Side-chain swaps in a minibinder against a DUF7684 protein

The starting design is a 68-residue minibinder that lays two helices against a DUF7684 domain-containing protein from Burkholderiales. All structures here are computed, and every verdict on binding comes from a predicted rating of the interface, not a measurement.

Target: MSYSGKIVLFSASGYRPERDDVFLRDLLAARIELFCAVGVDAEKWEDALDWICIGEDELGEYVIVTTAHKDESLAEVVAFAEAFETRVPHSVQVVHR

Starting design: MSKSKSKSKDEEEIIILLIRFLNAFQKLIIKIIRKANNKNGDDSDIEIVEELRDILKELKEEFRKMLR

This is the structural model for those sequences.
Amino acid sequence: MSYSGKIVLFSASGYRPERDDVFLRDLLAARIELFCAVGVDAEKWEDALDWICIGEDELGEYVIVTTAHKDESLAEVVAFAEAFETRVPHSVQVVHR
Amino acid sequence: MSKSKSKSKDEEEIIILLIRFLNAFQKLIIKIIRKANNKNGDDSDIEIVEELRDILKELKEEFRKMLR
């Protein structure tokens, strides 16, 4: 699957490492610039990607800006992502999990 | 009283820079926590650093809300 450099993750059921870490590693491999988590476990999603980017040996070289939006609607988070300036222009892609 | 519903480009750029700075600071905090855990370090030091991380997350959230 091809990912935009701006991802808004809408979490309906929460973060589950066994299911979701592959997806998060795919986002890192795609070199996305912005990750915005909204919905259930938004802070856990933000933390999980942060830890994946750093890696176990502290050699994480690629930085993703990560955000967690605890009390905002999906529409508000999409507007934030659209306004957030990245090095390369990207459309906002909403992903449901 | 006038409500400011829009921001100048300069204000938006400053807010984005602050978000990027806080994001970088949080990455540094994660590295510190990982290094401390690898050494089986003092758990009280880790708790203090995690509290700092929580404060930085709240500050980043406030700046994100300002960008709306």

Binder helix 1 runs from target F84, across the strand around V65, to W51 and I54. Helix 2 sets basic side chains against target E46 and D47 and reaches target F80. Each design applies swaps to the parent sequence, the best binder so far.

1. What does K31R+K60L do to the starting design? K31 in helix 1 rests on target I54, while K60 in helix 2 forms a salt bridge with target E46 and a hydrogen bond to the T66 backbone. Prediction: The pair is predicted to diminish binding. The binder cannot be placed reliably, so its new contacts are unknown. Leucine can make neither of lysine's polar bonds, a plausible cause.

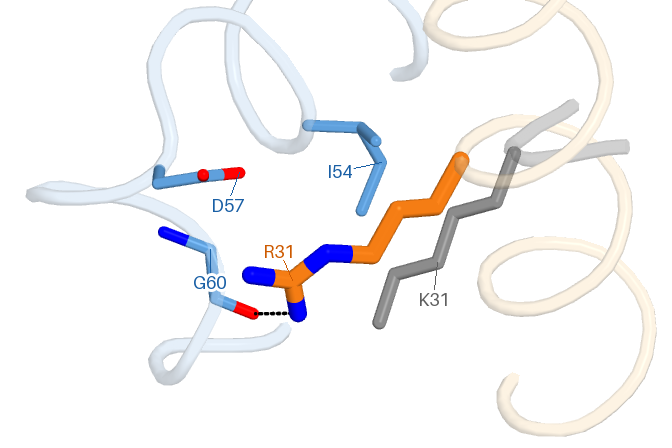
K31R near target I54, D57 and G60, with the old side chain gray, the new one orange and target residues blue. In every panel, a dashed line is a polar contact in that particular model; a bond that most other predictions lack is treated as absent in the text.

2. How does E12K+I30L fare? In helix 1, E12 has no stable target contact, and I30 lies against target D50, W51 and I54. Prediction: This is a better predicted binder and becomes the parent sequence. K12 stays free, L30 touches target D50 and W51, and binder K57 gains a salt bridge to target E43. Leucine's shape may fit better, or added positive charge may suit this acidic target.

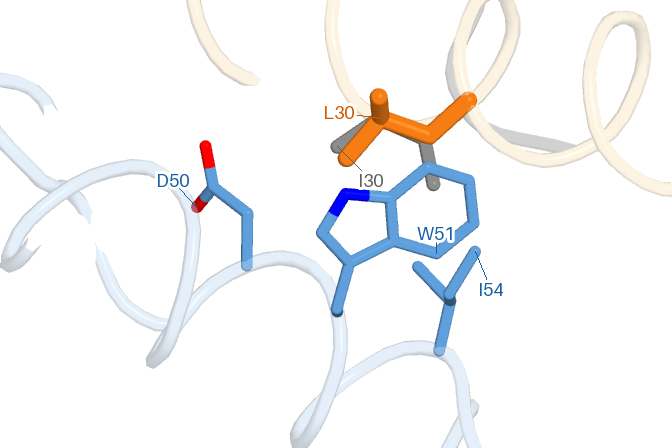
I30L beside target D50, W51 and I54.

3. What follows from R20F+K60H? R20 in helix 1 touches target V65 and F84 and hydrogen-bonds to the E85 backbone; binder K60 holds target E46 and T66. Prediction: The design scores far below the parent sequence, with no dependable placement. Histidine is shorter than lysine and mostly neutral, so it probably serves target E46 poorly, though R20F may contribute.

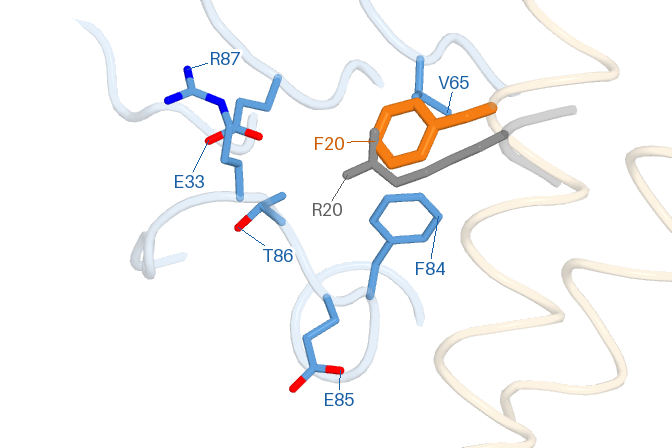
R20F among target V65, F84, E85 and R87.

4. What happens with K60L+R64Q in helix 2? K60 bonds to target E46 and T66. R64 lies on target T67, H69 and F80, hydrogen-bonds to A68 and H69, and pairs with E72. Prediction: The predicted effect is negative. L60 has no lasting contact, while Q64 keeps the packing and the bond to the target A68 backbone but loses those to H69 and E72. The missing polar links likely account for the drop.

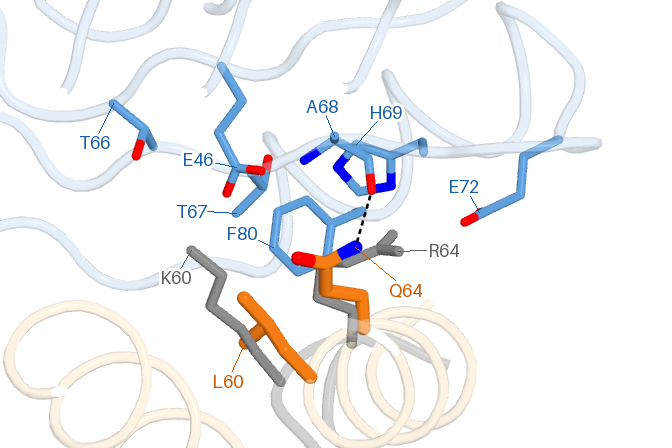
R64Q and K60L with target E46, T66, H69, E72 and F80.

5. Where does R20H+R34L land? R20 meets target V65, F84 and E85, and R34, late in helix 1, touches target I54 and hydrogen-bonds to its backbone. Prediction: It comes out behind. H20 preserves arginine's contacts, whereas L34 only grazes target W51 and I54, and binder K57 loses target E43. A looser hold at position 34 or the removal of two positive charges could be responsible.

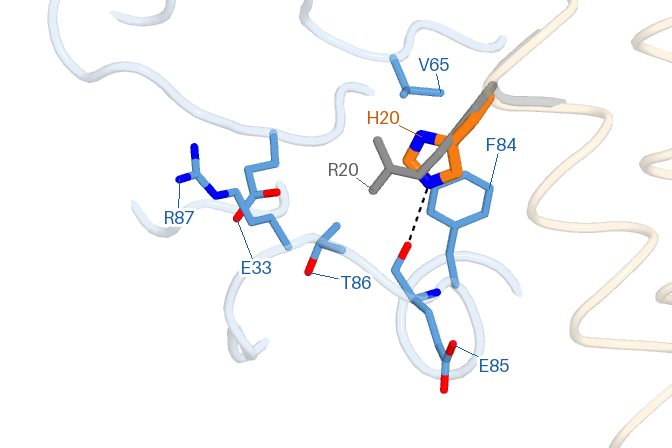
R20H near target V65, F84, E85 and R87.

6. What is the effect of N23Y+R34L? N23, midway along helix 1, touches target V65 and hydrogen-bonds to I64 and T66; binder R34 holds target I54. Prediction: This is a much poorer predicted binder, and no trustworthy arrangement emerges. A bulky ring may not fit where a small amide meets the target backbone, but R34L could share the blame.

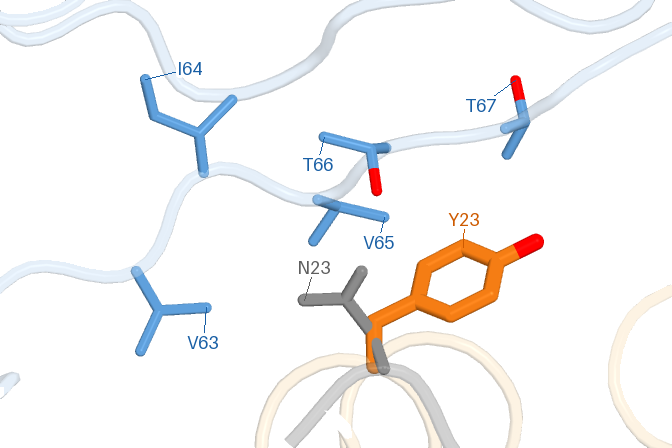
N23Y against target V63 through T67.

7. How does I16Y+R64Y compare? I16 in helix 1 sits on target F84 and E85, and binder R64 engages target T67, A68, H69, E72 and F80. Prediction: It scores below the parent sequence. Y16 adds a backbone hydrogen bond to target A83. Y64 keeps its packing but drops the bonds to target H69 and E72, and binder K57 loses target E43. These losses may outweigh the gain.

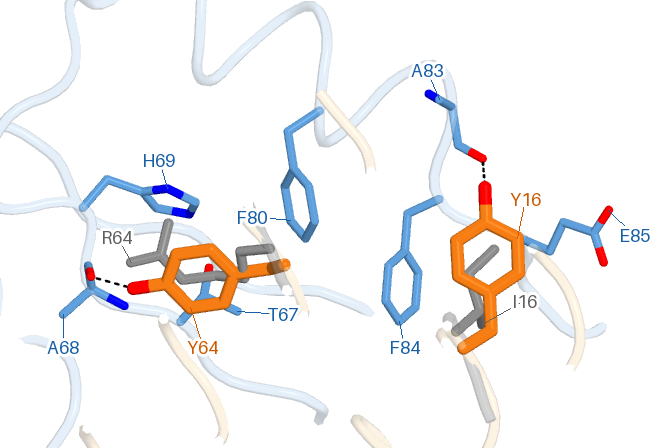
R64Y and I16Y with target H69, F80, A83, F84 and E85.

8. What does R53E+K60L bring? In helix 2, R53 pairs with target D47, and K60 with target E46. Prediction: The swaps are predicted to diminish binding sharply, and the binder's position becomes uncertain. Neither salt bridge can form, and glutamate probably adds repulsion from the acidic patch.

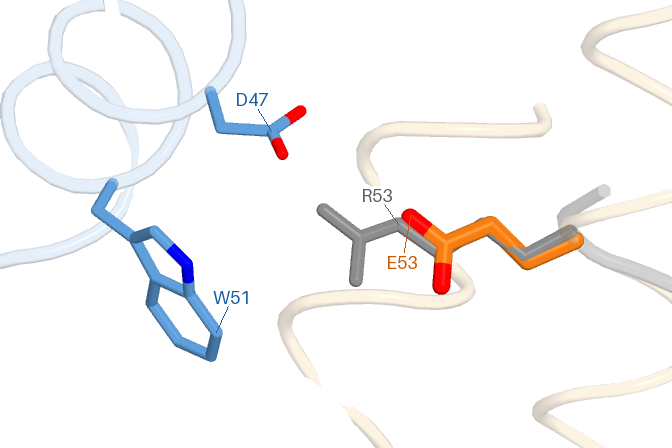
R53E beside target D47 and W51.

9. What comes of K31V+K65N? K31 leans on target I54, while K65 in helix 2 only brushes target E72. Prediction: The design scores about level, and the parent sequence stays. V31 still touches target I54, and N65 has no regular partner. Valine apparently supplies the nonpolar contact that lysine's carbon chain provides.

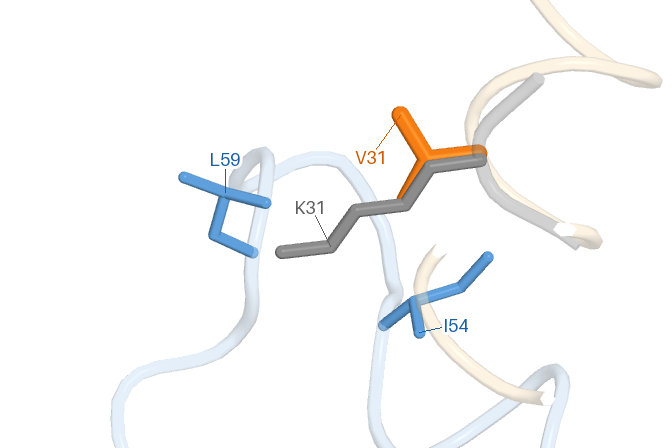
K31V near target I54 and L59.

10. How does L17D+N23Q turn out? L17 in helix 1 makes no consistent target contact, and N23 meets target I64, V65 and T66. Prediction: The pair is predicted to boost binding greatly, giving the new parent sequence. Q23 hydrogen-bonds to target D50 and T66 and lies along V63, I64 and V65. Binder Q26 gains a bond to target D50, and binder K60 one to the target T66 side chain, though R20 loses its packing. Glutamine's extra carbon plausibly lets it link the target's helix and strand. D17 has no stable contact, but an indirect contribution remains possible.

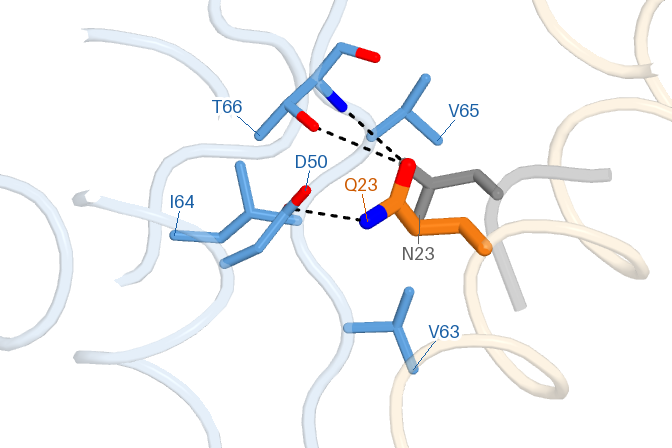
N23Q with target D50 and V63 through T66.

11. What does I16S+K27N do to this parent sequence? I16 rests on target F84 and E85. K27 in helix 1 touches target C53, I54 and G60 and bonds to the Y62 backbone. Prediction: Predicted binding is about unchanged, and neither swap is kept. N27 reaches only target I54, but S16 retains its packing and bonds to the target E85 backbone, while binder K9 pairs with that glutamate. Gains and losses may cancel.

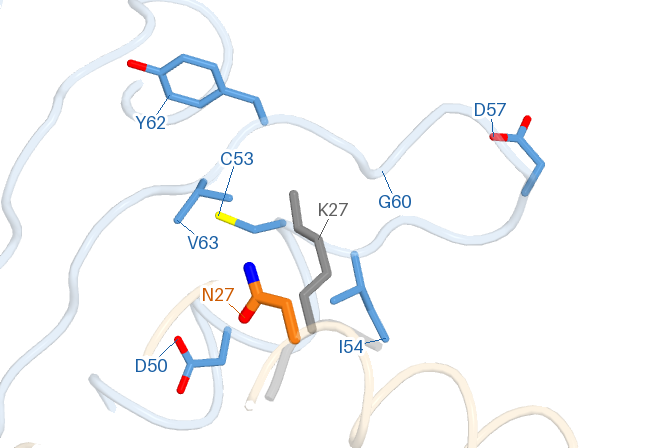
K27N among target C53, I54, G60 and Y62.

12. Where does R20Y+N38K stand? R20 now only hydrogen-bonds to the target E85 backbone, and N38, at the far end of helix 1, lacks a stable contact. Prediction: It roughly ties with the parent sequence, which remains. Y20 hydrogen-bonds to target E33 and lies against V65, F84 and R87, while binder K38 stays free. Position 20 seems to accept a ring, though the added contacts bring no evident gain.

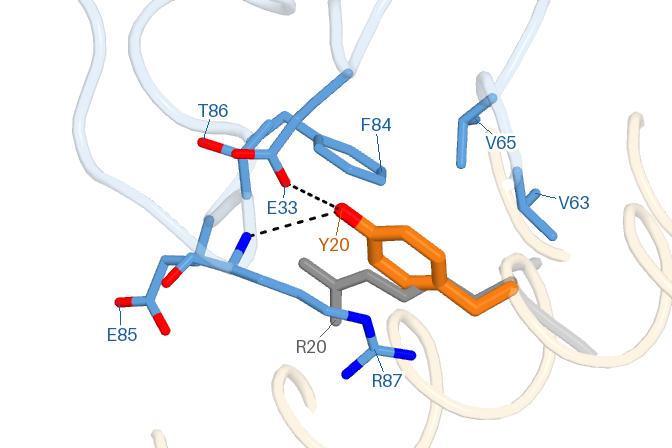
R20Y with target E33, V65, F84 and R87.

13. What about R20Y+R64M? R20 bonds to target E85, while R64 covers target T67, H69 and F80 and bonds to H69 and E72. Prediction: This design comes out behind. Y20 sits as in design 12, and M64 touches target T67, F80 and F84 without polar bonds. Since R20Y is tolerated in design 12, methionine is the likelier cause, perhaps because it fits this partly polar site less well.

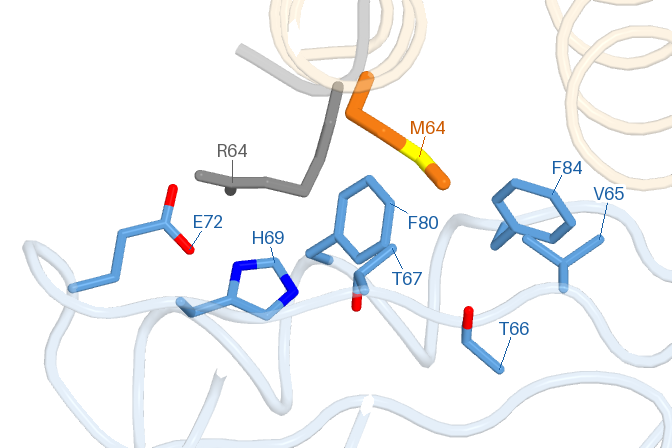
R64M near target T67, H69, E72, F80 and F84.

14. What results from L30I+R64Y? L30 contacts target D50, W51 and I54, and R64 spans target T67, H69, E72 and F80. Prediction: The predicted effect is negative. I30 loses target D50, and Y64 trades the bonds to target H69 and E72 for one to the A68 backbone. Binder Q23, I33 and R34 also shed contacts, suggesting that helix 1 sits less snugly, though either swap could be the cause.

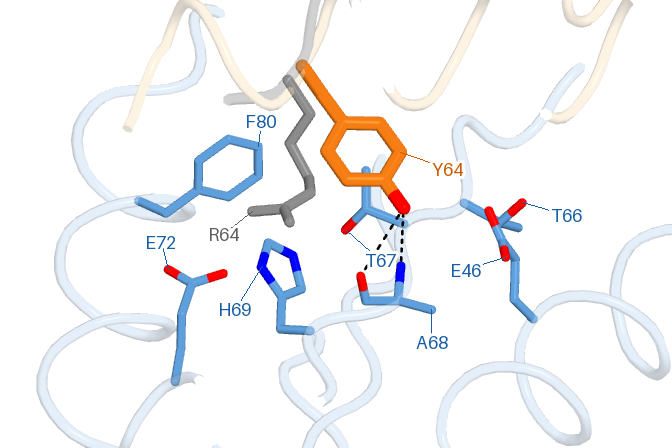
R64Y beside target T67, A68, H69, E72 and F80.

15. How does I16G+L67H perform? I16 touches target F84 and E85, and L67, at the end of helix 2, rests on target F80. Prediction: It falls far behind the parent sequence, with no reliable docked structure. Glycine removes a side chain and can destabilize a helix, while histidine is more polar than leucine, so both may loosen the cover over the target's phenylalanines.

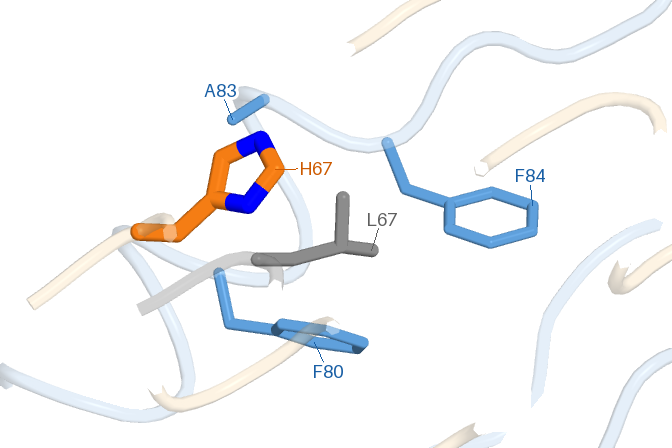
L67H near target F80, A83 and F84.

16. What is expected of I16S+A24V? I16 lies on target F84 and E85, and A24 in helix 1 just reaches target V63. Prediction: The predicted effect is roughly neutral, so the parent sequence stands. V24 settles against target V63, and S16 again keeps its packing and bonds to the target E85 backbone. The contacts do not explain the lack of gain.

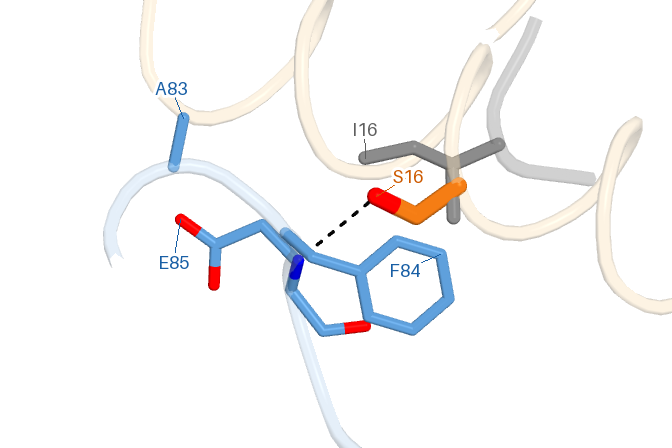
I16S beside target A83, F84 and E85.

17. What does R64V+R68K change? R64 engages target T67, H69, E72 and F80, and the binder's terminal R68 meets target E72, E76 and F80. Prediction: The design scores about even and is not adopted. V64 touches target T67 and F80, while K68 keeps contact with target F80 and the salt bridge to E72. Arginine's polar bonds at position 64 thus appear dispensable in this pairing, for reasons the contacts leave unclear.

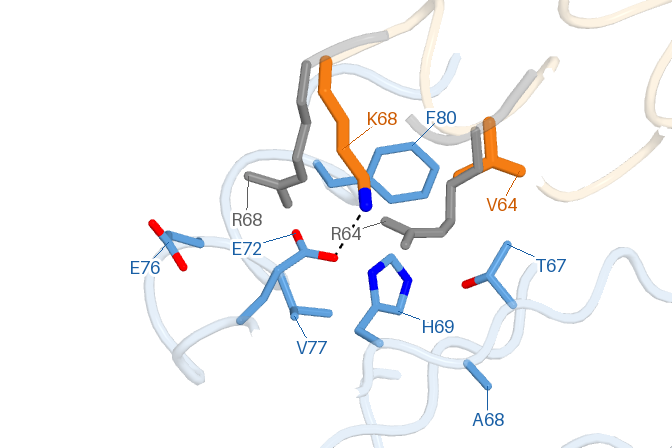
R64V and R68K with target T67, H69, E72, E76 and F80.

The best overall is design 10, which carries E12K+L17D+N23Q+I30L. It scores far above the starting design, and its interface is predicted with confidence.

Final design: MSKSKSKSKDEKEIIIDLIRFLQAFQKLILKIIRKANNKNGDDSDIEIVEELRDILKELKEEFRKMLR

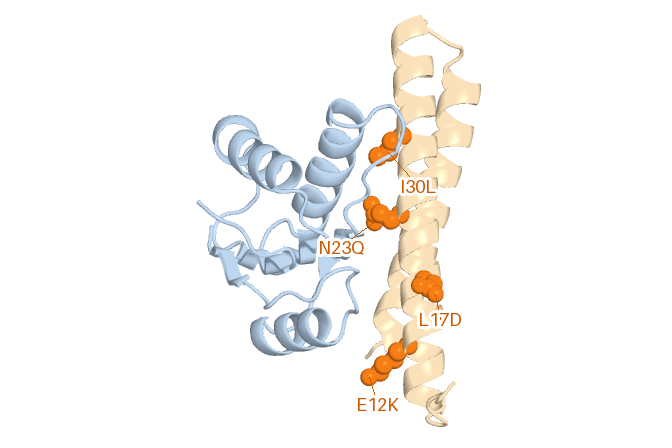
The final complex, with the target pale blue, the binder pale orange and side chains that differ from the start as orange spheres.

The predictions favor a binder with a polar center and nonpolar packing on either side. At the center, glutamine at binder position 23 links target D50 and T66, supported by binder Q26. On one side, binder L30 and I33 cover the patch around target W51. On the other, binder I16, I19 and L67 cover target F84 and F80. Q23 and L30 each arrive with a second swap, so their individual credit is inferred.

Along helix 2, the predictions favor long basic side chains facing acids: R53 for target D47, K60 for target E46, and R64 and R68 for target E72. Every design replacing K60 falls behind. So do those with glutamine, methionine or tyrosine at 64, although valine there holds level alongside K68.

The binder appears to tolerate S16, Y20, V24, N27 and V31 in the pairings tried, without predicted gain. The paired swaps argue against an acid at 53, loss of lysine at 60, tyrosine at 23, leucine at 34, and glycine at 16 together with histidine at 67.